A tyrosine on one of the target's helices is the landmark of this site: in the starting design, both of the binder's helices lean on it. The target is 4-hydroxy-7-methoxy-3-oxo-3,4-dihydro-2H-1,4-benzoxazin-2-yl glucoside beta-D-glucosidase from Triticum urartu, possibly just one domain of it. The minibinder has 63 residues, with a loop joining its two helices. All structures and outcomes here are computed, and none has experimental support.

Target: MADKSTGDVAADGYHKYKDDVNLMADTNLEAYRLSISWSRLIPYGRGAVNPKGLEYYNNLIDELVQRGIQVHIMLLQLDFPQVLEDEYGGWLSPRIVEDFTAFADICFREFGDRVTHWTMIDEPNIGAIGSYDTGLIAPGHCSDPFGVTKCSVGDSTVEPYIAVHNMLLAHASAARLYREKYQ

Starting binder: MTKEELKELRREMLRQLAREALEAMRQYTFSPSDDDDEFDEYIKKIDKFAKEFMELLKEMEEA

Co-folded model of the target and the binder:
């Protein structure tokens, strides 16, 4: 029931969000779950917020609320800023915990007054396996015989589990922040 | 048990732990009205998984 009354939309629709919201309202959708693109909100992974990204998400969220649609937010889906991958190896580094928590802080601050449900990391199993075991998802790490493709970098016996560990830490860190600052 | 058989067993244990940890993460959402005790219990569970994960990964490296 709840799954049929909710919908998912890719975080790439600057010019189409009004049409999407009109369709949602026309079909009597009760709640809508959206993801925030980390890199579109904070292009360098930390620090400066992109005002156009912030404006887009605020406009989308406001339109949903105006139509009586509950807003559910996922902080992270399958991808994250390439600059953090380049800098320290993304989910393979515990350094991502602080950066993810800072991203969450901005999202809670900017959108939290209109959000009824938060998910920190969506489908982390698909992300960890795709990125570091099979190699099908960026950054495309894998090793024989586990890769679906031939990868030049990675270790399928270890890297997926390092990523899961850091995802758990990032999840807990953001959750503690939410409780301490915003709940 | 051979060295390679022991590695495979530990890898399978790591996979099972990962399934359980990721499922716990996936099932929980936050809401402004969440009960403090439920929140605390959930976070303790996540922290426990993270610790167990690191310990098993270290055992894999040492084997």
């Amino acid at each position: 029931m709840a799954d049929k009354s909710t919908g998912d939309v890719a975080a790439d629709g600057y010019h189409k969000y009004k049409d999407d919201v009109n369709l949602m309202a026309d079909t009597n959708l009760e709640a809508y779950r959206l993801s925030i693109s980390w890199s579109r909100l904070i292009p360098y992974g930390r620090g400066a917020v992109n005002p156009k990204g912030l404006e887009y998400y605020n406009n989308l969220i406001d339109e949903l609320v105006q139509r009586g649609i509950q807003v559910h937010i996922m902080l992270l889906q399958l991808d994250f800023p390439q600059v953090l991958e380049d800098e320290y190896g993304g989910w393979l580094s515990p350094r991502i915990v602080e950066d993810f928590t800072a991203f969450a802080d901005i999202c809670f601050r900017e959108f939290g007054d209109r959000v009824t449900h938060w998910t920190m990391i969506d489908e982390p199993n698909i992300g960890a396996i795709g990125s570091y075991d099979t190699g099908l998802i960026a950054p495309g790490h894998c090793s024989d015989p586990f890769g679906v493709t031939k990868c030049s970098v990675g270790d399928s016996t270890v890297e997926p589990y390092i990523a899961v560990h850091n995802m758990l830490l990032a999840h807990a860190s953001a959750a503690r922040l939410y409780r301490e600052k915003y709940q | 048990m051979t060295k390679e058989e022991l590695k495979e067993l530990r890898r399978e244990m790591l996979r099972q732990l990962a399934r359980e940890a990721l499922e716990a993460m996936r099932q929980y959402t936050f809401s402004p009205s969440d009960d403090d005790d439920e929140f605390d219990e959930y976070i303790k569970k996540i922290d426990k998984f993270a610790k167990e994960f690191m310990e098993l990964l270290k055992e894999m490296e040492e084997a």

That tyrosine is Y161. Each mutant below is built on the best design so far, the template, and compared with it. Substitutions are always in the binder.

What do R11L and F30L do together? R11, in the first helix, only grazes the target's T157. F30, in the loop, forms a backbone hydrogen bond with the target's W118 and packs against W118, M120, A175 and Y178.

Result: The pair is predicted to be helpful, and this mutant becomes the template. L11 packs against the target's F146, T157 and Y161, while L30 keeps the backbone bond and all the packing except that on W118. The new nonpolar contact at 11 is a plausible source of the gain, though neither substitution is tested alone.

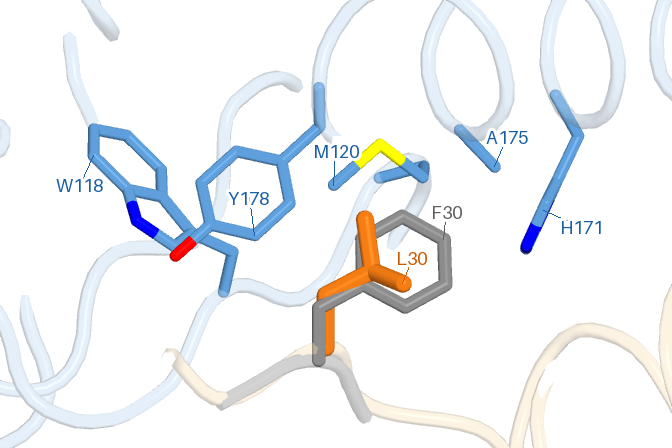
F30L beside W118, M120, A175 and Y178, with the old side chain in gray, the new one in orange and target residues in blue. Each close-up shows one of several predicted models, with close polar atoms joined by dashes; some don't hold up in repeat predictions, and the text doesn't count them.

How does L22F fare? L22, in the first helix, rests on the target's P124, N125 and V164.

Result: Predicted binding is stronger, so F22 joins the template. The ring retains those contacts and also reaches A128, probably filling this patch more completely than leucine.

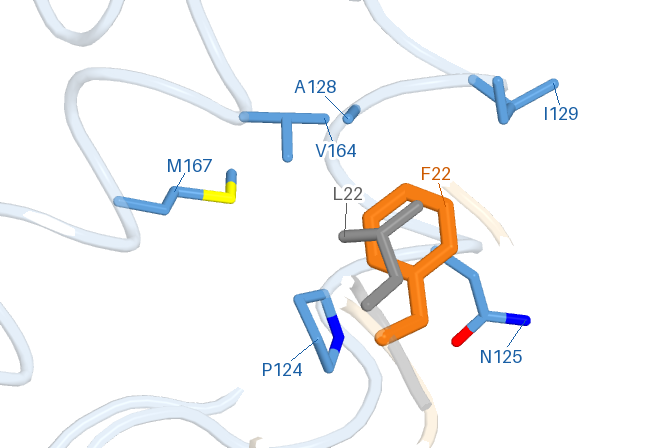
L22F near the target's P124, N125, A128 and V164.

What happens with F53W? F53, in the second helix, lies against the target's Y161, V164, H165 and L168.

Result: This mutant is far less likely to bind, by the model, which cannot place it with confidence. With no reliable contacts to read, one guess is that tryptophan is too bulky here.

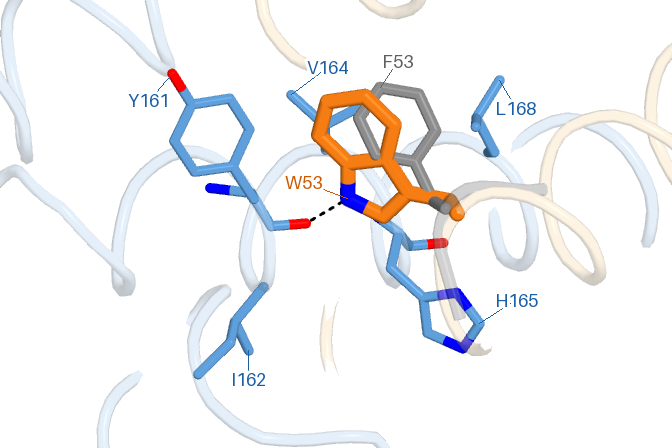
F53W with the target's Y161, V164, H165 and L168.

What about T29D, I46E, F49W and A50V at once? The loop's T29 touches the target's H117 and W118. In the second helix, I46 packs on L168 and A172, F49 packs on L168, and A50's backbone hydrogen-bonds to H165.

Result: The mutant scores far below the template, and no dependable complex emerges. Putting a charge against nonpolar L168 could be costly, as could crowding it, but the blame cannot be assigned.

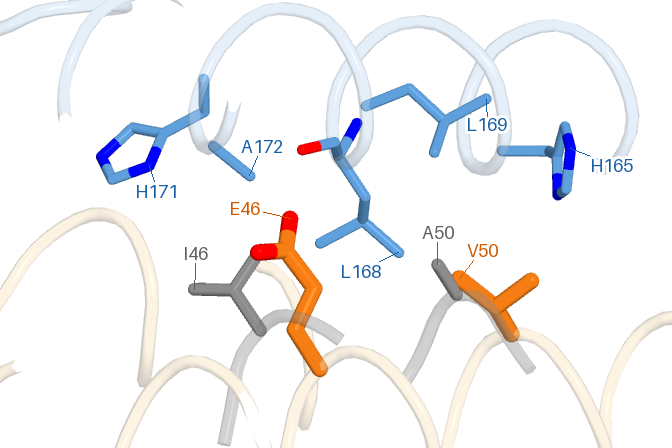
I46E and A50V near the target's H165, L168 and A172.

How does I43Y compare? I43, in the second helix, packs against the target's A172 and R176.

Result: On this template it is expected to hurt badly, leaving the binder's position uncertain. The larger ring may be hard to accommodate in these surroundings.

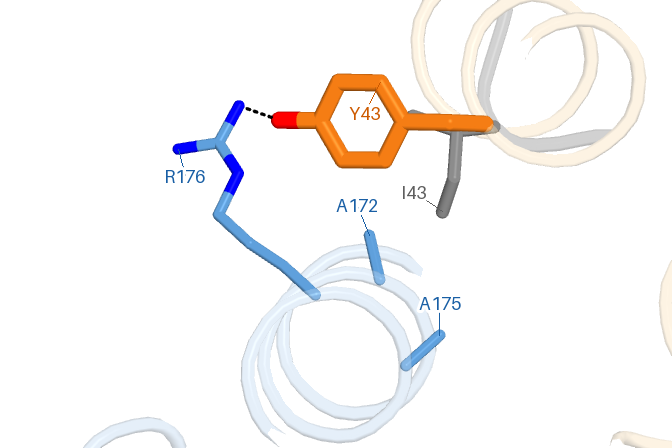
I43Y beside the target's A172, A175 and R176.

What does D47A change? D47, in the second helix, forms a salt bridge with the target's R176.

Result: Predicted binding is weaker. A47 makes no lasting contact, and the binder's I43 also loses touch with R176. Leaving that arginine without its partners likely explains the drop.

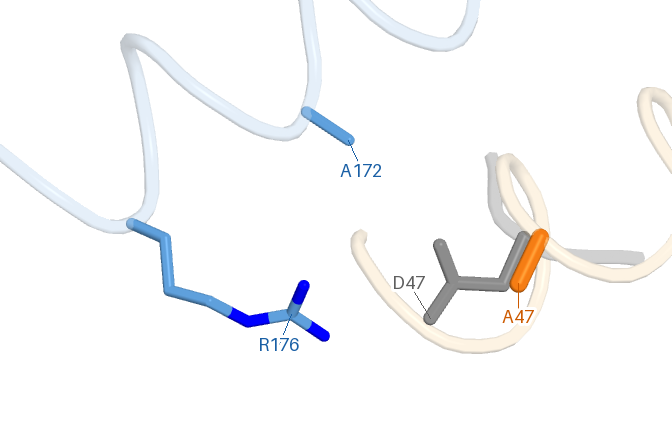
D47A with the target's A172 and R176.

What follows from L14I and A18K? Both original residues, a turn apart in the first helix, pack on the target's Y161.

Result: The pair is predicted to be very harmful, with no trustworthy placement of the binder. A long, charged lysine may not fit where alanine meets the ring, although isoleucine's different branching could also matter.

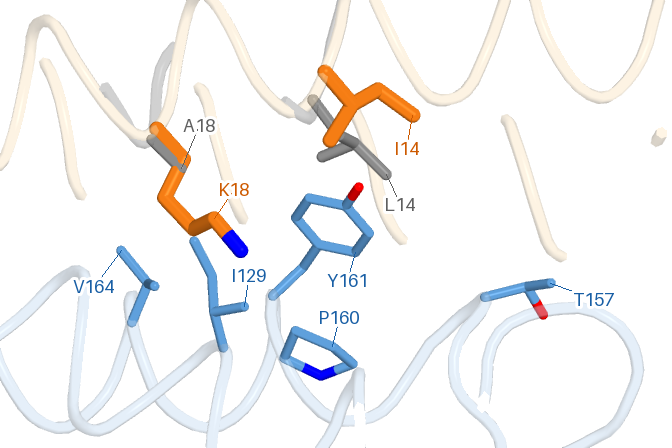
L14I and A18K around the target's Y161 and V164.

How do R15K and M60Q perform? R15, in the first helix, packs on the target's Y161, and M60, late in the second, only brushes T157.

Result: They are predicted to be harmless but bring no gain, so the template stays. K15 skims Y161, and Q60 skims T157 and V158. Keeping the charge at 15 and altering a marginal contact at 60 apparently changes little.

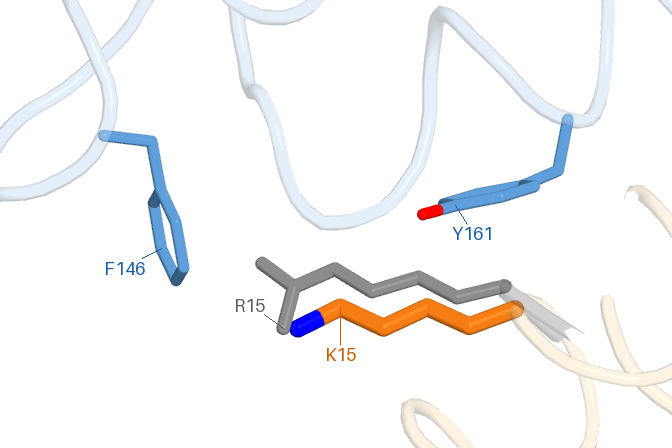
R15K beside the target's F146 and Y161.

What comes of L30F with D40E? L30 has its backbone bond to the target's W118 and packs on M120, A175 and Y178. D40, in the second helix, has no stable contact in this template.

Result: The mutant scores below the template. F30 adds packing on F108 and W118, and E40 forms a salt bridge with R179. However, the binder's D36 loses its own bridge to R179, T29 leaves W118 and F39 shifts off A175. The new contacts may simply displace useful old ones.

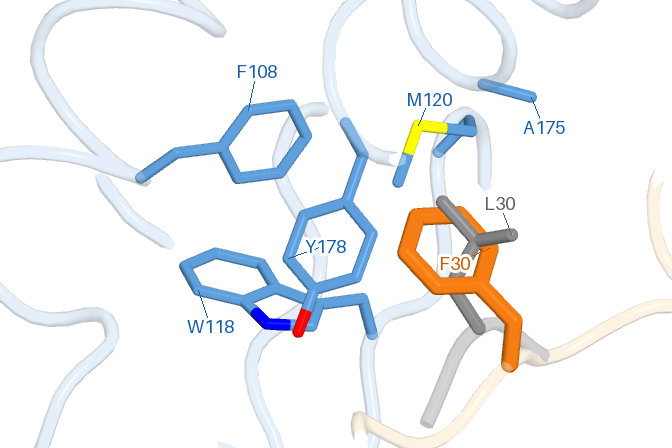
L30F among the target's F108, W118, M120, A175 and Y178.

What is the effect of D34E and D47T? The backbone of loop residue D34 hydrogen-bonds to the target's Q183, while D47 pairs with R176.

Result: Predicted binding is much weaker. E34 hardly reaches Q183, T47 finds no steady partner, and the binder's T29 and S31 lose their holds on W118 and T116. The fall exceeds that for D47A, suggesting an added cost from the loosened loop or from threonine's poor fit in helices.

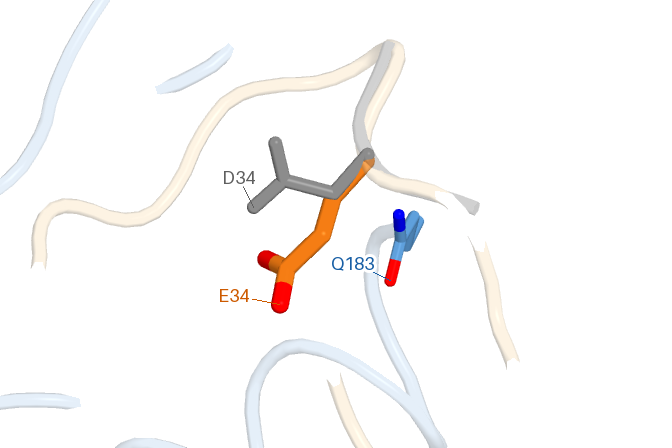
D34E beside the target's Q183.

How about F22I with D47F? F22 covers the target's P124, N125, A128 and V164, and D47 supplies the bridge to R176.

Result: This combination is expected to hurt. I22 keeps only P124 and N125. F47 packs on L169, A172 and R176, and the binder's R26 gains a salt bridge to E123, but these seem not to repay the lost ring and acid.

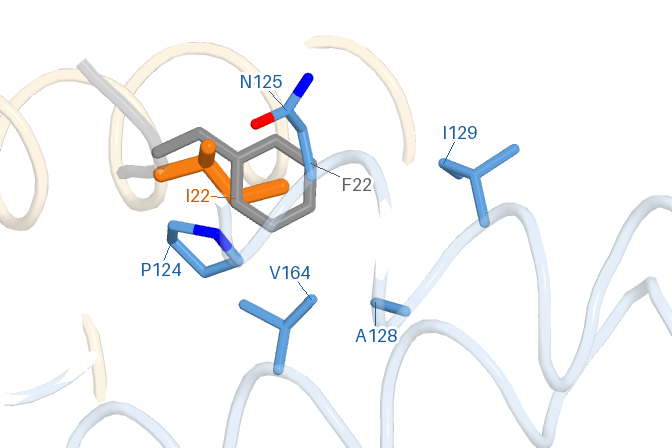
F22I near the target's P124, N125, A128 and V164.

What do L14Y and I43K bring? L14 sits on the target's Y161, and I43 on A172 and R176.

Result: The mutant is much less likely to bind, by the model. Y14 still packs on Y161, but K43 brings a positive charge close to R176, and the D47 salt bridge disappears. Repulsion is a likely cause, though the substitutions are not separated.

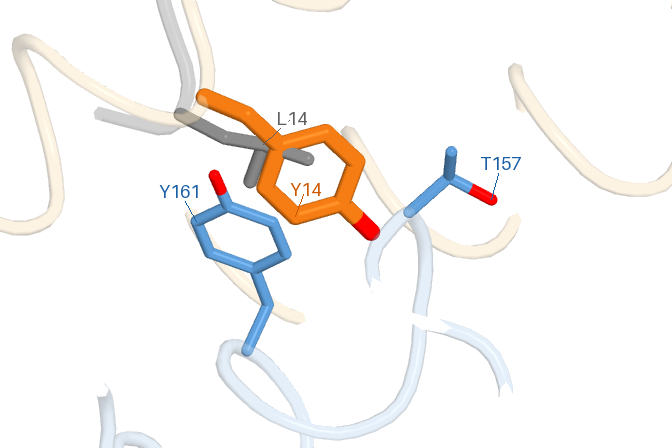
L14Y with the target's T157 and Y161.

What happens when L11E, D34E, F39M and D40Y are combined? L11 packs on the target's F146, T157 and Y161, and D34 bonds to Q183. In the second helix, F39 lies against A175, R176 and R179, while D40 has no regular partner.

Result: The set is predicted to be very harmful, and the model settles on no convincing complex. Glutamate on the aromatic patch at position 11 is one suspect among several.

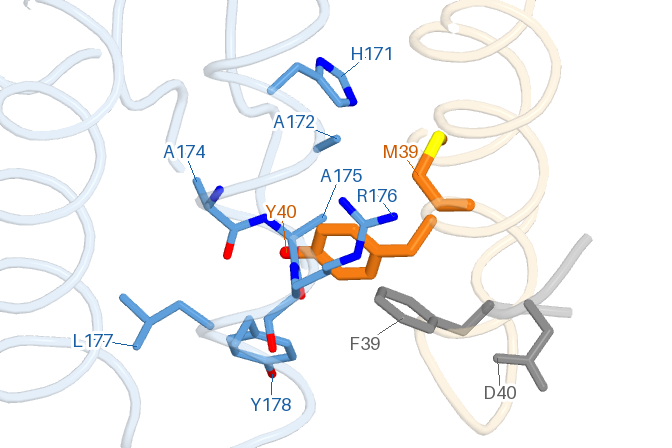
F39M and D40Y near the target's A175 and R176, with the mutant laid onto the earlier design's pose.

How does M54L do? M54, in the second helix, packs on the target's H165.

Result: It scores about level with the template and is not kept. L54 makes only glancing contact with H165, suggesting that this packing contributes little.

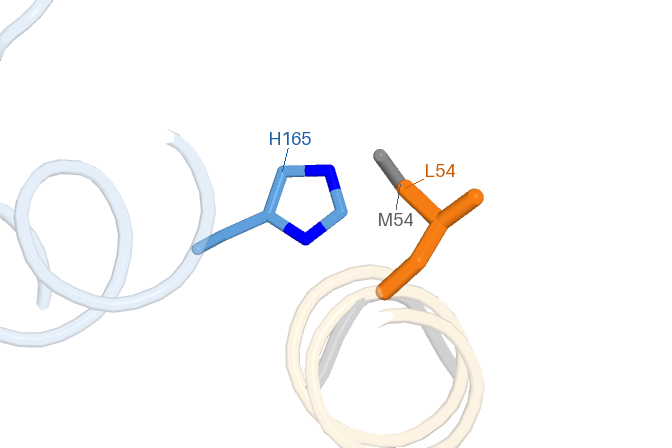
M54L beside the target's H165.

And R15I? Here R15 rests against the target's Y161.

Result: Predicted binding is weaker. I15 still packs on Y161, while the binder's M54 loses H165, and these contacts do not really explain the drop. Since lysine is tolerated, the position may prefer a long, positive side chain.

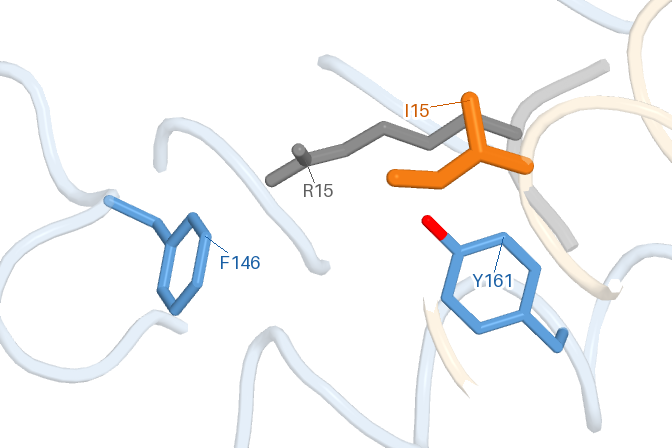
R15I near the target's F146 and Y161.

What do R15K, F22H, T29P and I43M do as a group? R15 touches the target's Y161, and F22 covers P124, N125, A128 and V164. T29 meets H117 and W118, and I43 meets A172 and R176.

Result: The mutant scores far below the template. K15 turns to I129 and D133, H22 trades A128 and V164 for E123, P29 keeps only H117, and M43 adds A175. The binder's L11 and A18 both leave Y161, so the first helix seems to have slipped, perhaps because histidine is more polar than phenylalanine.

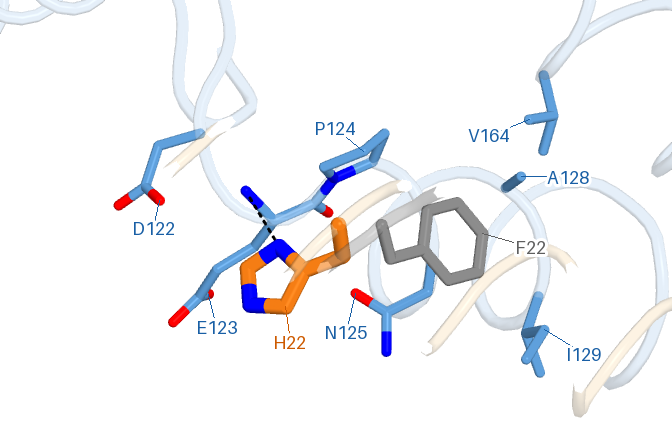
F22H near the target's E123, P124, N125, A128 and V164.

What is the effect of F53M and E62A? F53 packs on the target's Y161, V164, H165 and L168. E62, near the binder's end, makes no persistent contact.

Result: The pair is expected to help, and both enter the template. M53 holds Y161, V164 and H165 but not L168, and A62 stays clear of the target. Flexible methionine may fit a tight space better, which would agree with the F53W outcome, but E62A could contribute indirectly.

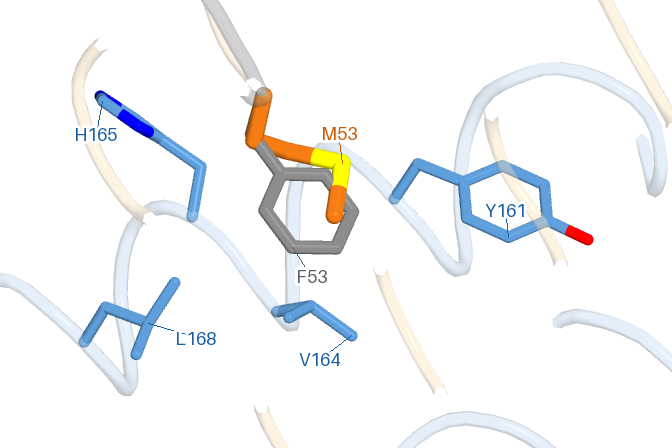
F53M among the target's Y161, V164, H165 and L168.

How do R15K, Y28F, I43Y and M54G fare together? R15 packs on the target's Y161, I43 now on A172 alone, and M54 on H165. The loop's Y28 has no consistent contact.

Result: This mutant is more likely to bind, by the model, and all four substitutions are kept. F28 packs on H171 and A175, and its backbone hydrogen-bonds to H171. Y43 packs on A172 and hydrogen-bonds to R176, which loses its bridge to D47. K15 stays on Y161, and G54 scarcely meets H165, which the binder's L57 now touches. I43Y alone scores far below an earlier template, so its effect appears to depend on the other substitutions present.

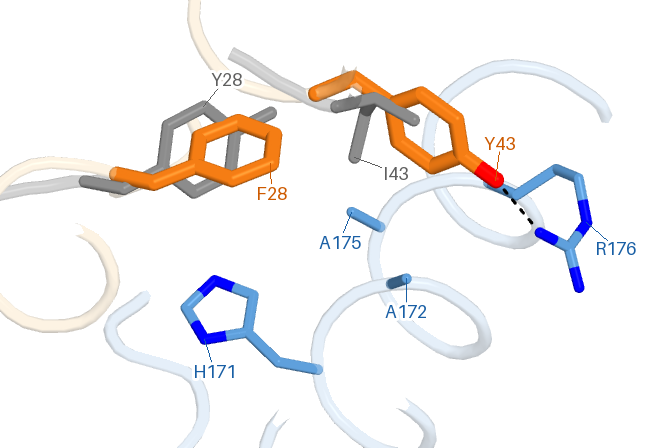
Y28F and I43Y near the target's H171, A172, A175 and R176.

That last mutant is the best design overall. It scores far above the start, and its predicted interface is confident. It carries R11L, R15K, L22F, Y28F, F30L, I43Y, F53M, M54G and E62A.

Final binder: MTKEELKELRLEMLKQLAREAFEAMRQFTLSPSDDDDEFDEYYKKIDKFAKEMGELLKEMEAA

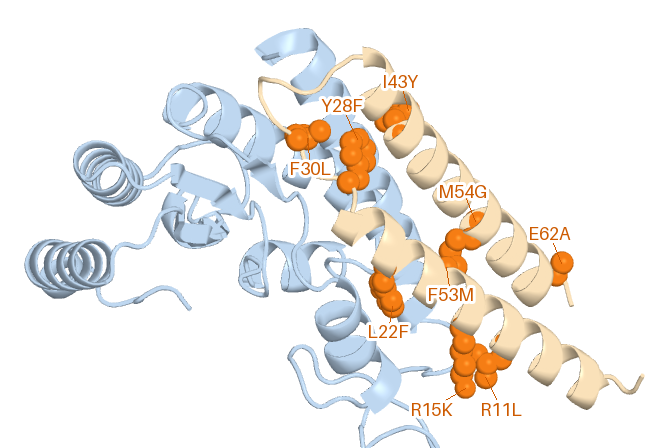
The final complex, with the target in pale blue, the binder in pale orange and side chains that differ from the start as orange spheres.

So what does this target want? The predictions favor a mostly nonpolar surround for its Y161: leucines at binder positions 11, 14 and 57, alanine at 18 and flexible methionine at 53, with arginine or lysine at 15. They favor phenylalanine at 22 to span P124, N125, A128 and V164, and the best design covers L168 with A21, M25, I46, F49 and A50.

In the loop, the favored design has F28 against H171 and L30 against M120, A175 and Y178, with a backbone bond to W118. The target's arginines appear to want acidic or hydrogen-bonding partners: D40 for R179, and D47 or, in a suitable context, Y43 for R176.

The predictions argue against tryptophan at 53, isoleucine at 15 and leaving R176 unpartnered. More tentatively, since the evidence comes from combined substitutions, they disfavor a positive charge at 43 and charged side chains at the nonpolar positions 11, 18 and 46.